# Substitutions in a nanobody directed at TsaE

The target was the tRNA threonylcarbamoyladenosine biosynthesis protein TsaE from Algoriphagus.

Target sequence: MDQIQEAAHQVIGVAGEEKIWIFQGQMGAGKTTLIKALAGEMGVKDQVSSPTFGIVNEYSTLTGPKIYHFDFYRLDDPTEALDIGIEEYFYSGEYCWIEWAEKIAEFIPEDFLLIRISSNSDQSRAITIQHSKDVN

Starting nanobody, numbered sequentially along the chain: EVQLVESGGGLVQPGGSLTLSCAASGFTISDNTMAWYRQAPGKKRELVAGIRSSGITFYMDSVKGRFTISRDNAKNSVYLQMNSLRAEDTAVYYCATASITEEGFTRVWGQGTLVTVSS

The two are predicted to dock like this:
Amino acid sequence: MDQIQEAAHQVIGVAGEEKIWIFQGQMGAGKTTLIKALAGEMGVKDQVSSPTFGIVNEYSTLTGPKIYHFDFYRLDDPTEALDIGIEEYFYSGEYCWIEWAEKIAEFIPEDFLLIRISSNSDQSRAITIQHSKDVN
Amino acid sequence: EVQLVESGGGLVQPGGSLTLSCAASGFTISDNTMAWYRQAPGKKRELVAGIRSSGITFYMDSVKGRFTISRDNAKNSVYLQMNSLRAEDTAVYYCATASITEEGFTRVWGQGTLVTVSS
């Protein structure tokens, strides 16, 4: 909790105005745990969990934008993303927090924040944060 | 140096056809998702069609049934066959990679090729 909470503060501190946040990491790396911490920092009162079967969950904040939380783990065919209206979500101006974005990389807008979580050999976590302009 | 170069654009009448080509150099496309995007004057660049390394293709509703994306890994090239062209298809067409790797999200853009559909 303490390490994850500090990571959440760091992410919020560097996010700026980016609304599309991509969470990349192996299964079990802590993506959903970080998302829960971030949601708490932003005043979400709903129960936060991965929307793996439903693809997307919606969270309300008290005073800010909504948060759309996506998990594309079970998506096999990119046309399934079209069926849920993915572009309407991504261009809504609301937060889009995306797990397993590799499954729908073609649909990701040009401006985004990439949050990578990896495990070190000692079981600690490393978190890196990149704005889209920082990728090759 | 990683490069994508589009070609095949031009002026065509409504109902006509064009084939766009995208040649990659400095990397191989075989492990990459490749996609075509287009940008009409005054609009944001929008996804048109994509093709995965597996061969799975998908198309946005505005072009489905009229456009066909394909790849030739041996020639390191991607193609877009555009049929039944409409004035609304007028845009600069860009080829791009769309992959998320351990290094980050990599999107390599070409310079674009202009397609004008006008009578």

Nothing was measured experimentally; all structures and effects on binding were computational predictions.

## T28S

The modelled interface after T28S was plausibly as stable as before. Neither threonine nor serine at this position in the binder's CDR1 kept up a contact with the target, so the lost methyl group probably mattered little. The starting design remained the parent sequence.

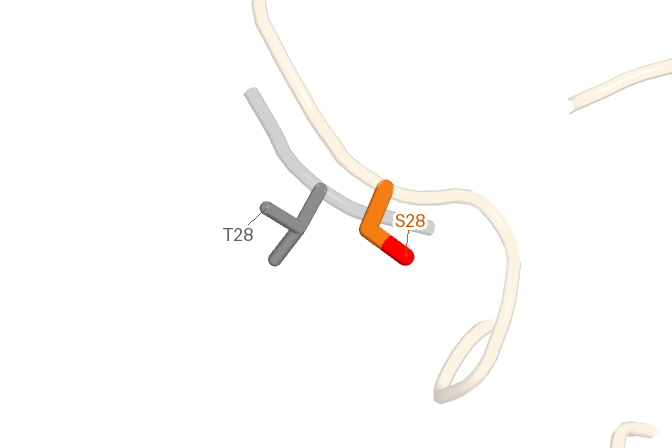
T28S, with the old side chain gray and the new one orange; target residues, blue in close-ups, were too distant to be drawn. Only one of the repeated predictions is pictured each time, with dashes for its possible hydrogen bonds; the discussion ignores those that don't recur across predictions.

## R52Y + F105I

R52Y + F105I was predicted to weaken binding greatly. In the parent sequence, R52 of CDR2 lay against target P78, hydrogen-bonded to the backbone of target K103 and formed a salt bridge with target E106. F105 of CDR3 rested on target A105, I108 and F112. The variant could not be placed reliably on the target, and the two substitutions' effects could not be separated. Neither was kept.

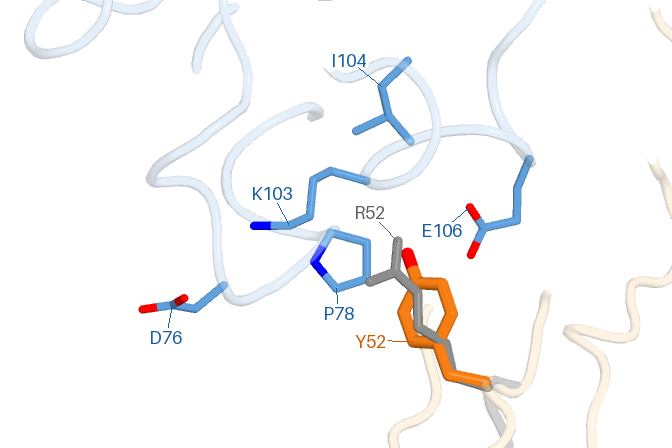
R52Y, laid onto the pose of the parent sequence, with target P78, K103 and E106.

## R52L

R52L alone ranked far below the parent sequence in predicted binding and was discarded. No dependable binding geometry emerged, even with binder F105 intact. Leucine could in principle cover target P78, but its side chain offers neither a charge nor a hydrogen-bond donor, which suggested that arginine's polar contacts were the important ones.

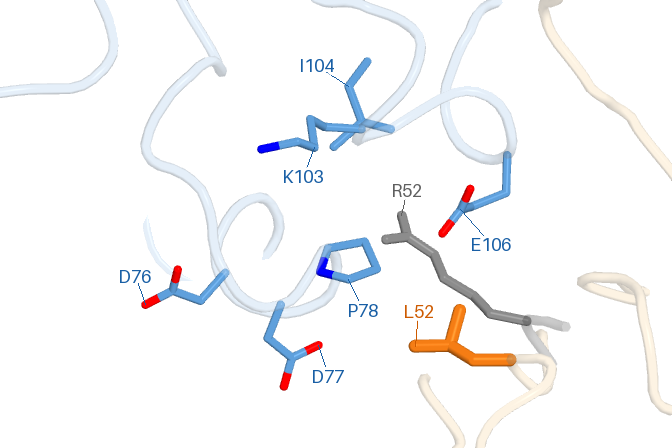
R52L, with target P78, K103 and E106.

## R52P

The prediction classed R52P as strongly affinity-reducing, and arginine was retained. Again the nanobody had no well-defined placement. Proline cannot reproduce the bonds to target K103 and E106. It may also have distorted CDR2, although the leucine result suggested that losing those bonds was explanation enough.

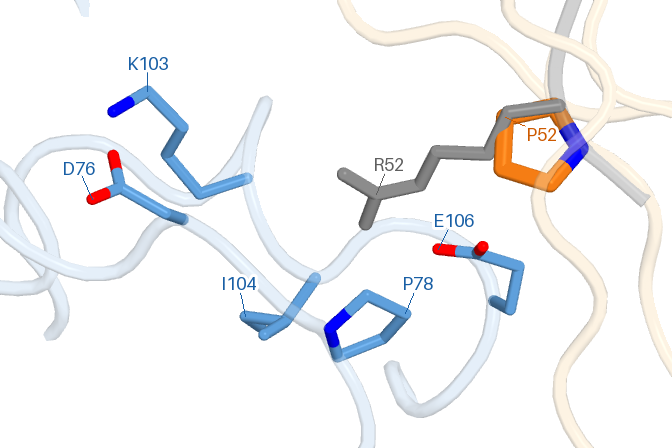
R52P, superimposed on the pose of the parent sequence, with target P78, K103 and E106.

## R52D + F105M

After R52D + F105M, the modelled interface was plausibly far less stable, and the pair was dropped. There was no trustworthy complex from which to read new contacts. Aspartate would put a negative charge where arginine had paired with target E106, presumably repelling it. Methionine exchanged an aromatic ring for a flexible hydrophobic chain, but its own effect remained unknown.

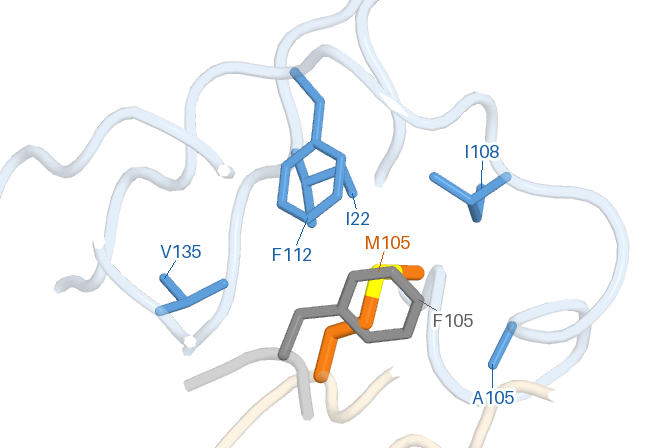
F105M, with target A105, I108 and F112.

## E103D

E103D was expected to leave binding essentially unchanged and was not adopted. E103 of CDR3 had hydrogen-bonded through its backbone to target R116, whereas the shorter aspartate only grazed that residue. The negative charge was conserved, and the lost bond apparently contributed little.

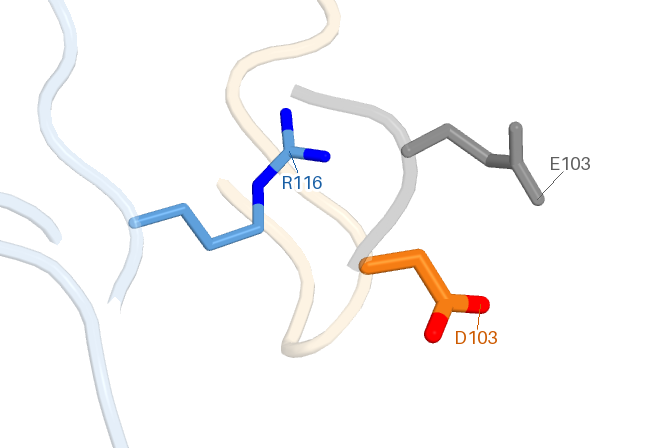
E103D, with target R116.

## A98R

Predicted binding for A98R was far worse than for the parent sequence, so alanine stayed. This small CDR3 side chain had sat against target E106, and with arginine no credible arrangement of the complex was found. Although a nearby glutamate might seem to invite a positive charge, target E106 was already paired with binder R52. A second long, charged side chain may have been impossible to accommodate.

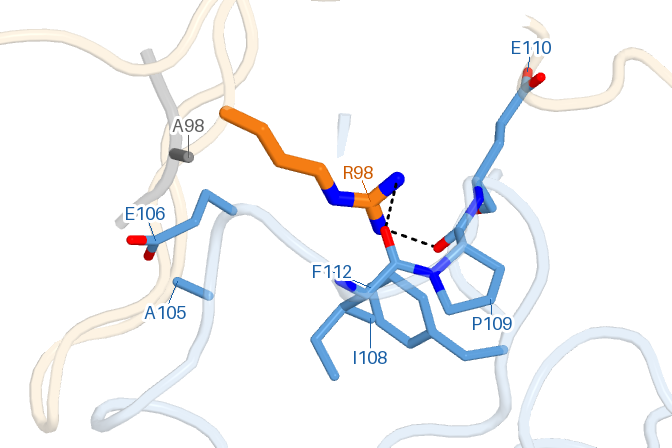
A98R, with target A105, E106, I108 and E110.

## F58V

F58V was classed as affinity-enhancing in the prediction. The phenylalanine in CDR2 had contacted target P78, E106 and F107, whereas valine lay against target P78 and T79. A compact, branched side chain may have fitted this helical surface more comfortably, though the contacts alone did not explain the gain. This variant became the parent sequence.

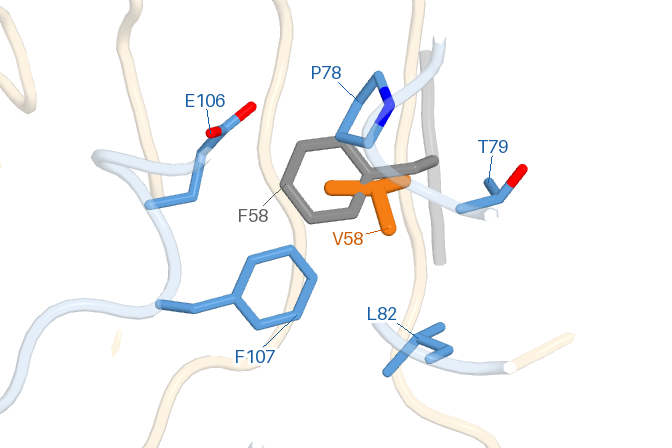
F58V, with target P78, T79, E106 and F107.

## R52V + F105I

The computed interface after R52V + F105I was plausibly much less stable, and neither substitution was carried forward. In the parent sequence, binder R52 still engaged target P78, K103 and E106, while binder F105 covered target I108 and F112. The variant had no reliable bound orientation. Valine's inability to make arginine's polar contacts could have accounted for this, leaving the effect of F105I unresolved.

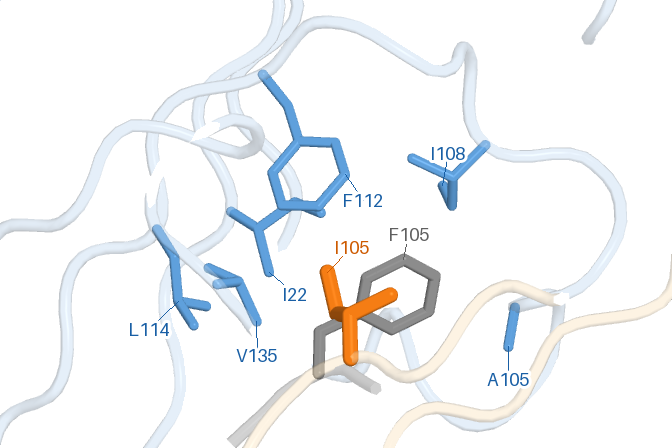
F105I, with target I22, I108, F112 and L114.

## T33I + G104S

T33I + G104S was predicted to strengthen binding. In CDR1, isoleucine kept threonine's contact with target E106 while offering more nonpolar surface. In CDR3, glycine had only brushed target Q24, L114 and R116, whereas serine hydrogen-bonded through its backbone to target Q24.

The neighbouring residues also gained contacts: binder E102 met target Q26, binder E103 hydrogen-bonded to the same glutamine, and binder F105 reached target V135. The salt bridge between binder R45 and target E110 was lost. CDR3 may have become better seated, but neither substitution could be credited alone. Both entered the parent sequence.

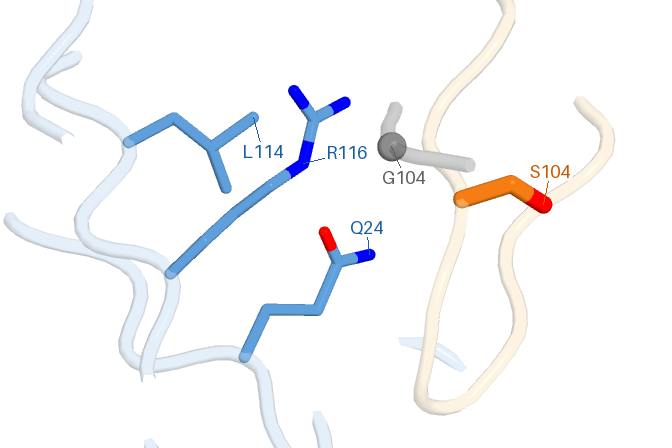
G104S, with target Q24, L114 and R116.

## S104T

In predicted binding, S104T was likely equal to the parent sequence, which kept serine. Both residues made the same hydrogen bond to target Q24. Because that bond came from the binder's backbone, an extra methyl group on the side chain probably had little bearing on it.

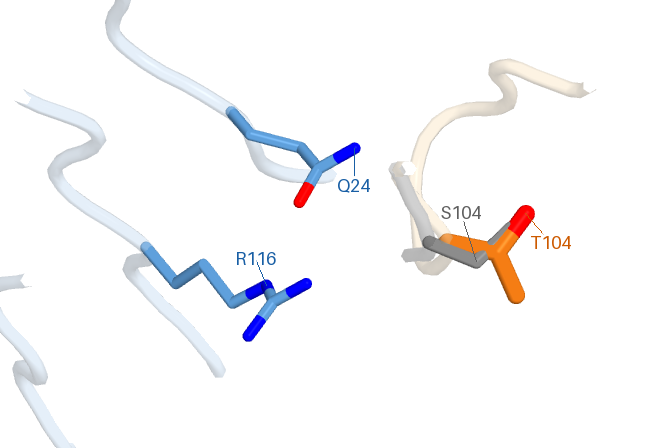
S104T, with target Q24 and R116.

## I56T + R107S

I56T + R107S was computed to be strongly affinity-reducing and was rejected. Threonine in CDR2 preserved isoleucine's contact with target P78, although binder V58 lost its own contact with that proline. R107 of CDR3 had lain against target I108 and hydrogen-bonded to its backbone, whereas serine made no lasting contact. The loss of arginine's reach was a plausible cause, but looser packing around target P78 could also have contributed.

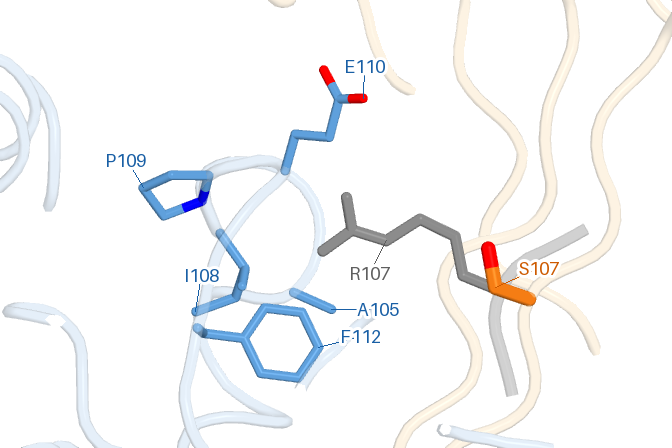
R107S, with target I108, P109 and E110.

## A98I

With A98I, the modelled interface was plausibly more stable. In the parent sequence, alanine made only a glancing contact with target A105, against which isoleucine now packed. Binder R45 regained its salt bridge with target E110, and binder V58 came into contact with target E106. Set beside A98R, this suggested room for moderate hydrophobic bulk but not for a long, charged side chain. A98I joined the parent sequence.

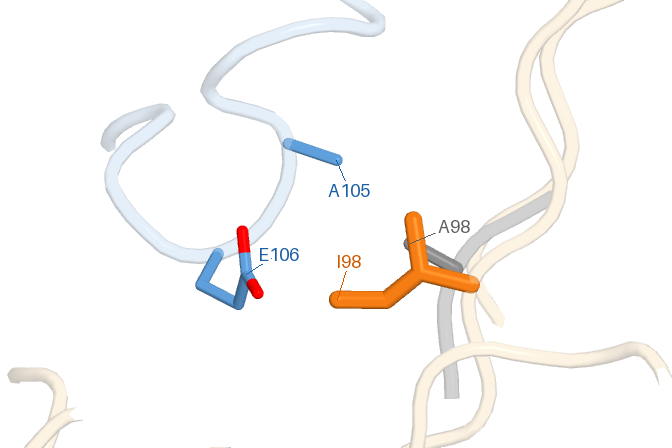
A98I, with target A105 and E106.

## T57V + I98L

T57V + I98L was expected to leave binding about the same, and the parent sequence stood. At position 57 in CDR2, both threonine and valine scarcely reached target T79. Leucine at binder position 98 contacted target E106 as well as A105. Elsewhere, binder E103 packed against target Q26, and binder R107 gained a hydrogen bond to the backbone of target E110. These additions brought no clear advantage, perhaps because isoleucine already filled the space adequately.

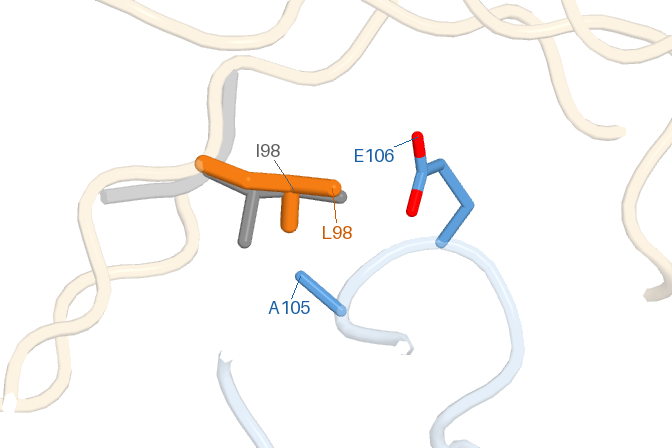
I98L, with target A105 and E106.

## N32D + E103D

N32D + E103D likely matched the parent sequence in predicted binding and was not retained. Position 32 in CDR1 had no persistent target contact with either side chain. Binder E103 had hydrogen-bonded to target Q26, whereas aspartate merely skimmed target Q24 and R116. As with E103D alone, a hydrogen bond at this position appeared dispensable.

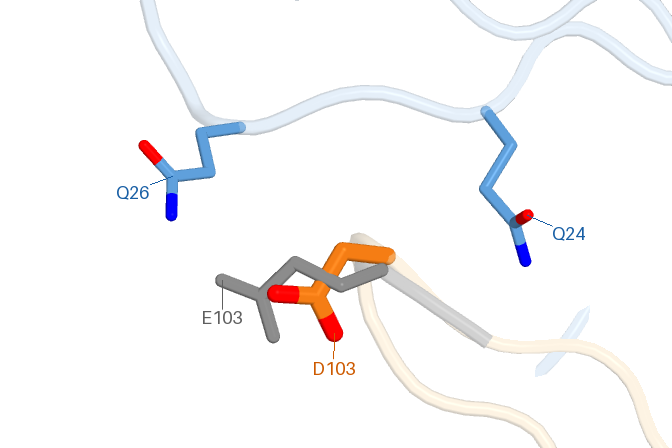
E103D, with target Q24 and Q26.

## T33I + F58V + A98I + G104S

The best design overall combined these four substitutions. It ranked far above the starting nanobody in predicted binding, and its interface was modelled with confidence.

Final sequence: EVQLVESGGGLVQPGGSLTLSCAASGFTISDNIMAWYRQAPGKKRELVAGIRSSGITVYMDSVKGRFTISRDNAKNSVYLQMNSLRAEDTAVYYCATISITEESFTRVWGQGTLVTVSS

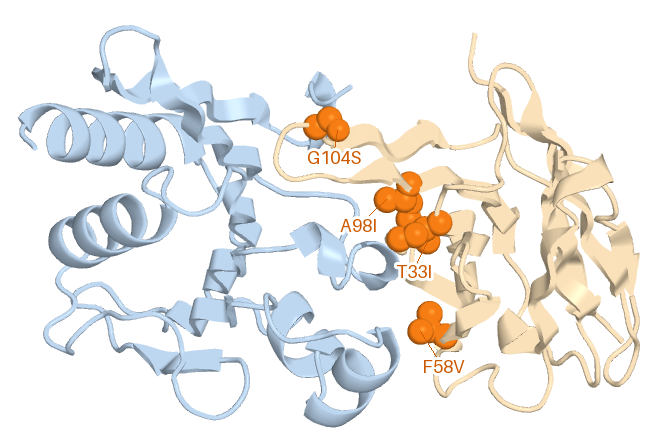
The final complex, with the target pale blue, the binder pale orange and the side chains of T33I + F58V + A98I + G104S as orange spheres.

The predictions favored a binder organized around target E106. Binder R52 formed a salt bridge with it while bonding to the backbone of target K103, and every variant lacking that arginine fared far worse. Binder Y37 hydrogen-bonded to the backbone of target E106, and binder I33, L47 and V58 packed around the same residue. Medium-sized aliphatic side chains suited this region: valine rather than phenylalanine at binder position 58, and isoleucine, or probably leucine, at position 98 against target A105.

In CDR3, the favored design laid F105 on the hydrophobic patch of target I22, I108, F112, L114 and V135, and extended R107 to the backbone of target I108 and P109, although neither binder residue was varied alone. The backbone of binder T101, E102 and S104 bonded to target Q24 and G25, with serine or threonine serving about equally at position 104. The framework added untested contacts: salt bridges from K44 and R45 to target D111 and E110, respectively, and M60 against target L82 and E87.

Conservative changes at binder positions 28, 32, 57 and 103 appeared to offer little. The predictions argued against replacing binder R52, placing arginine at position 98, or combining small polar residues at positions 56 and 107.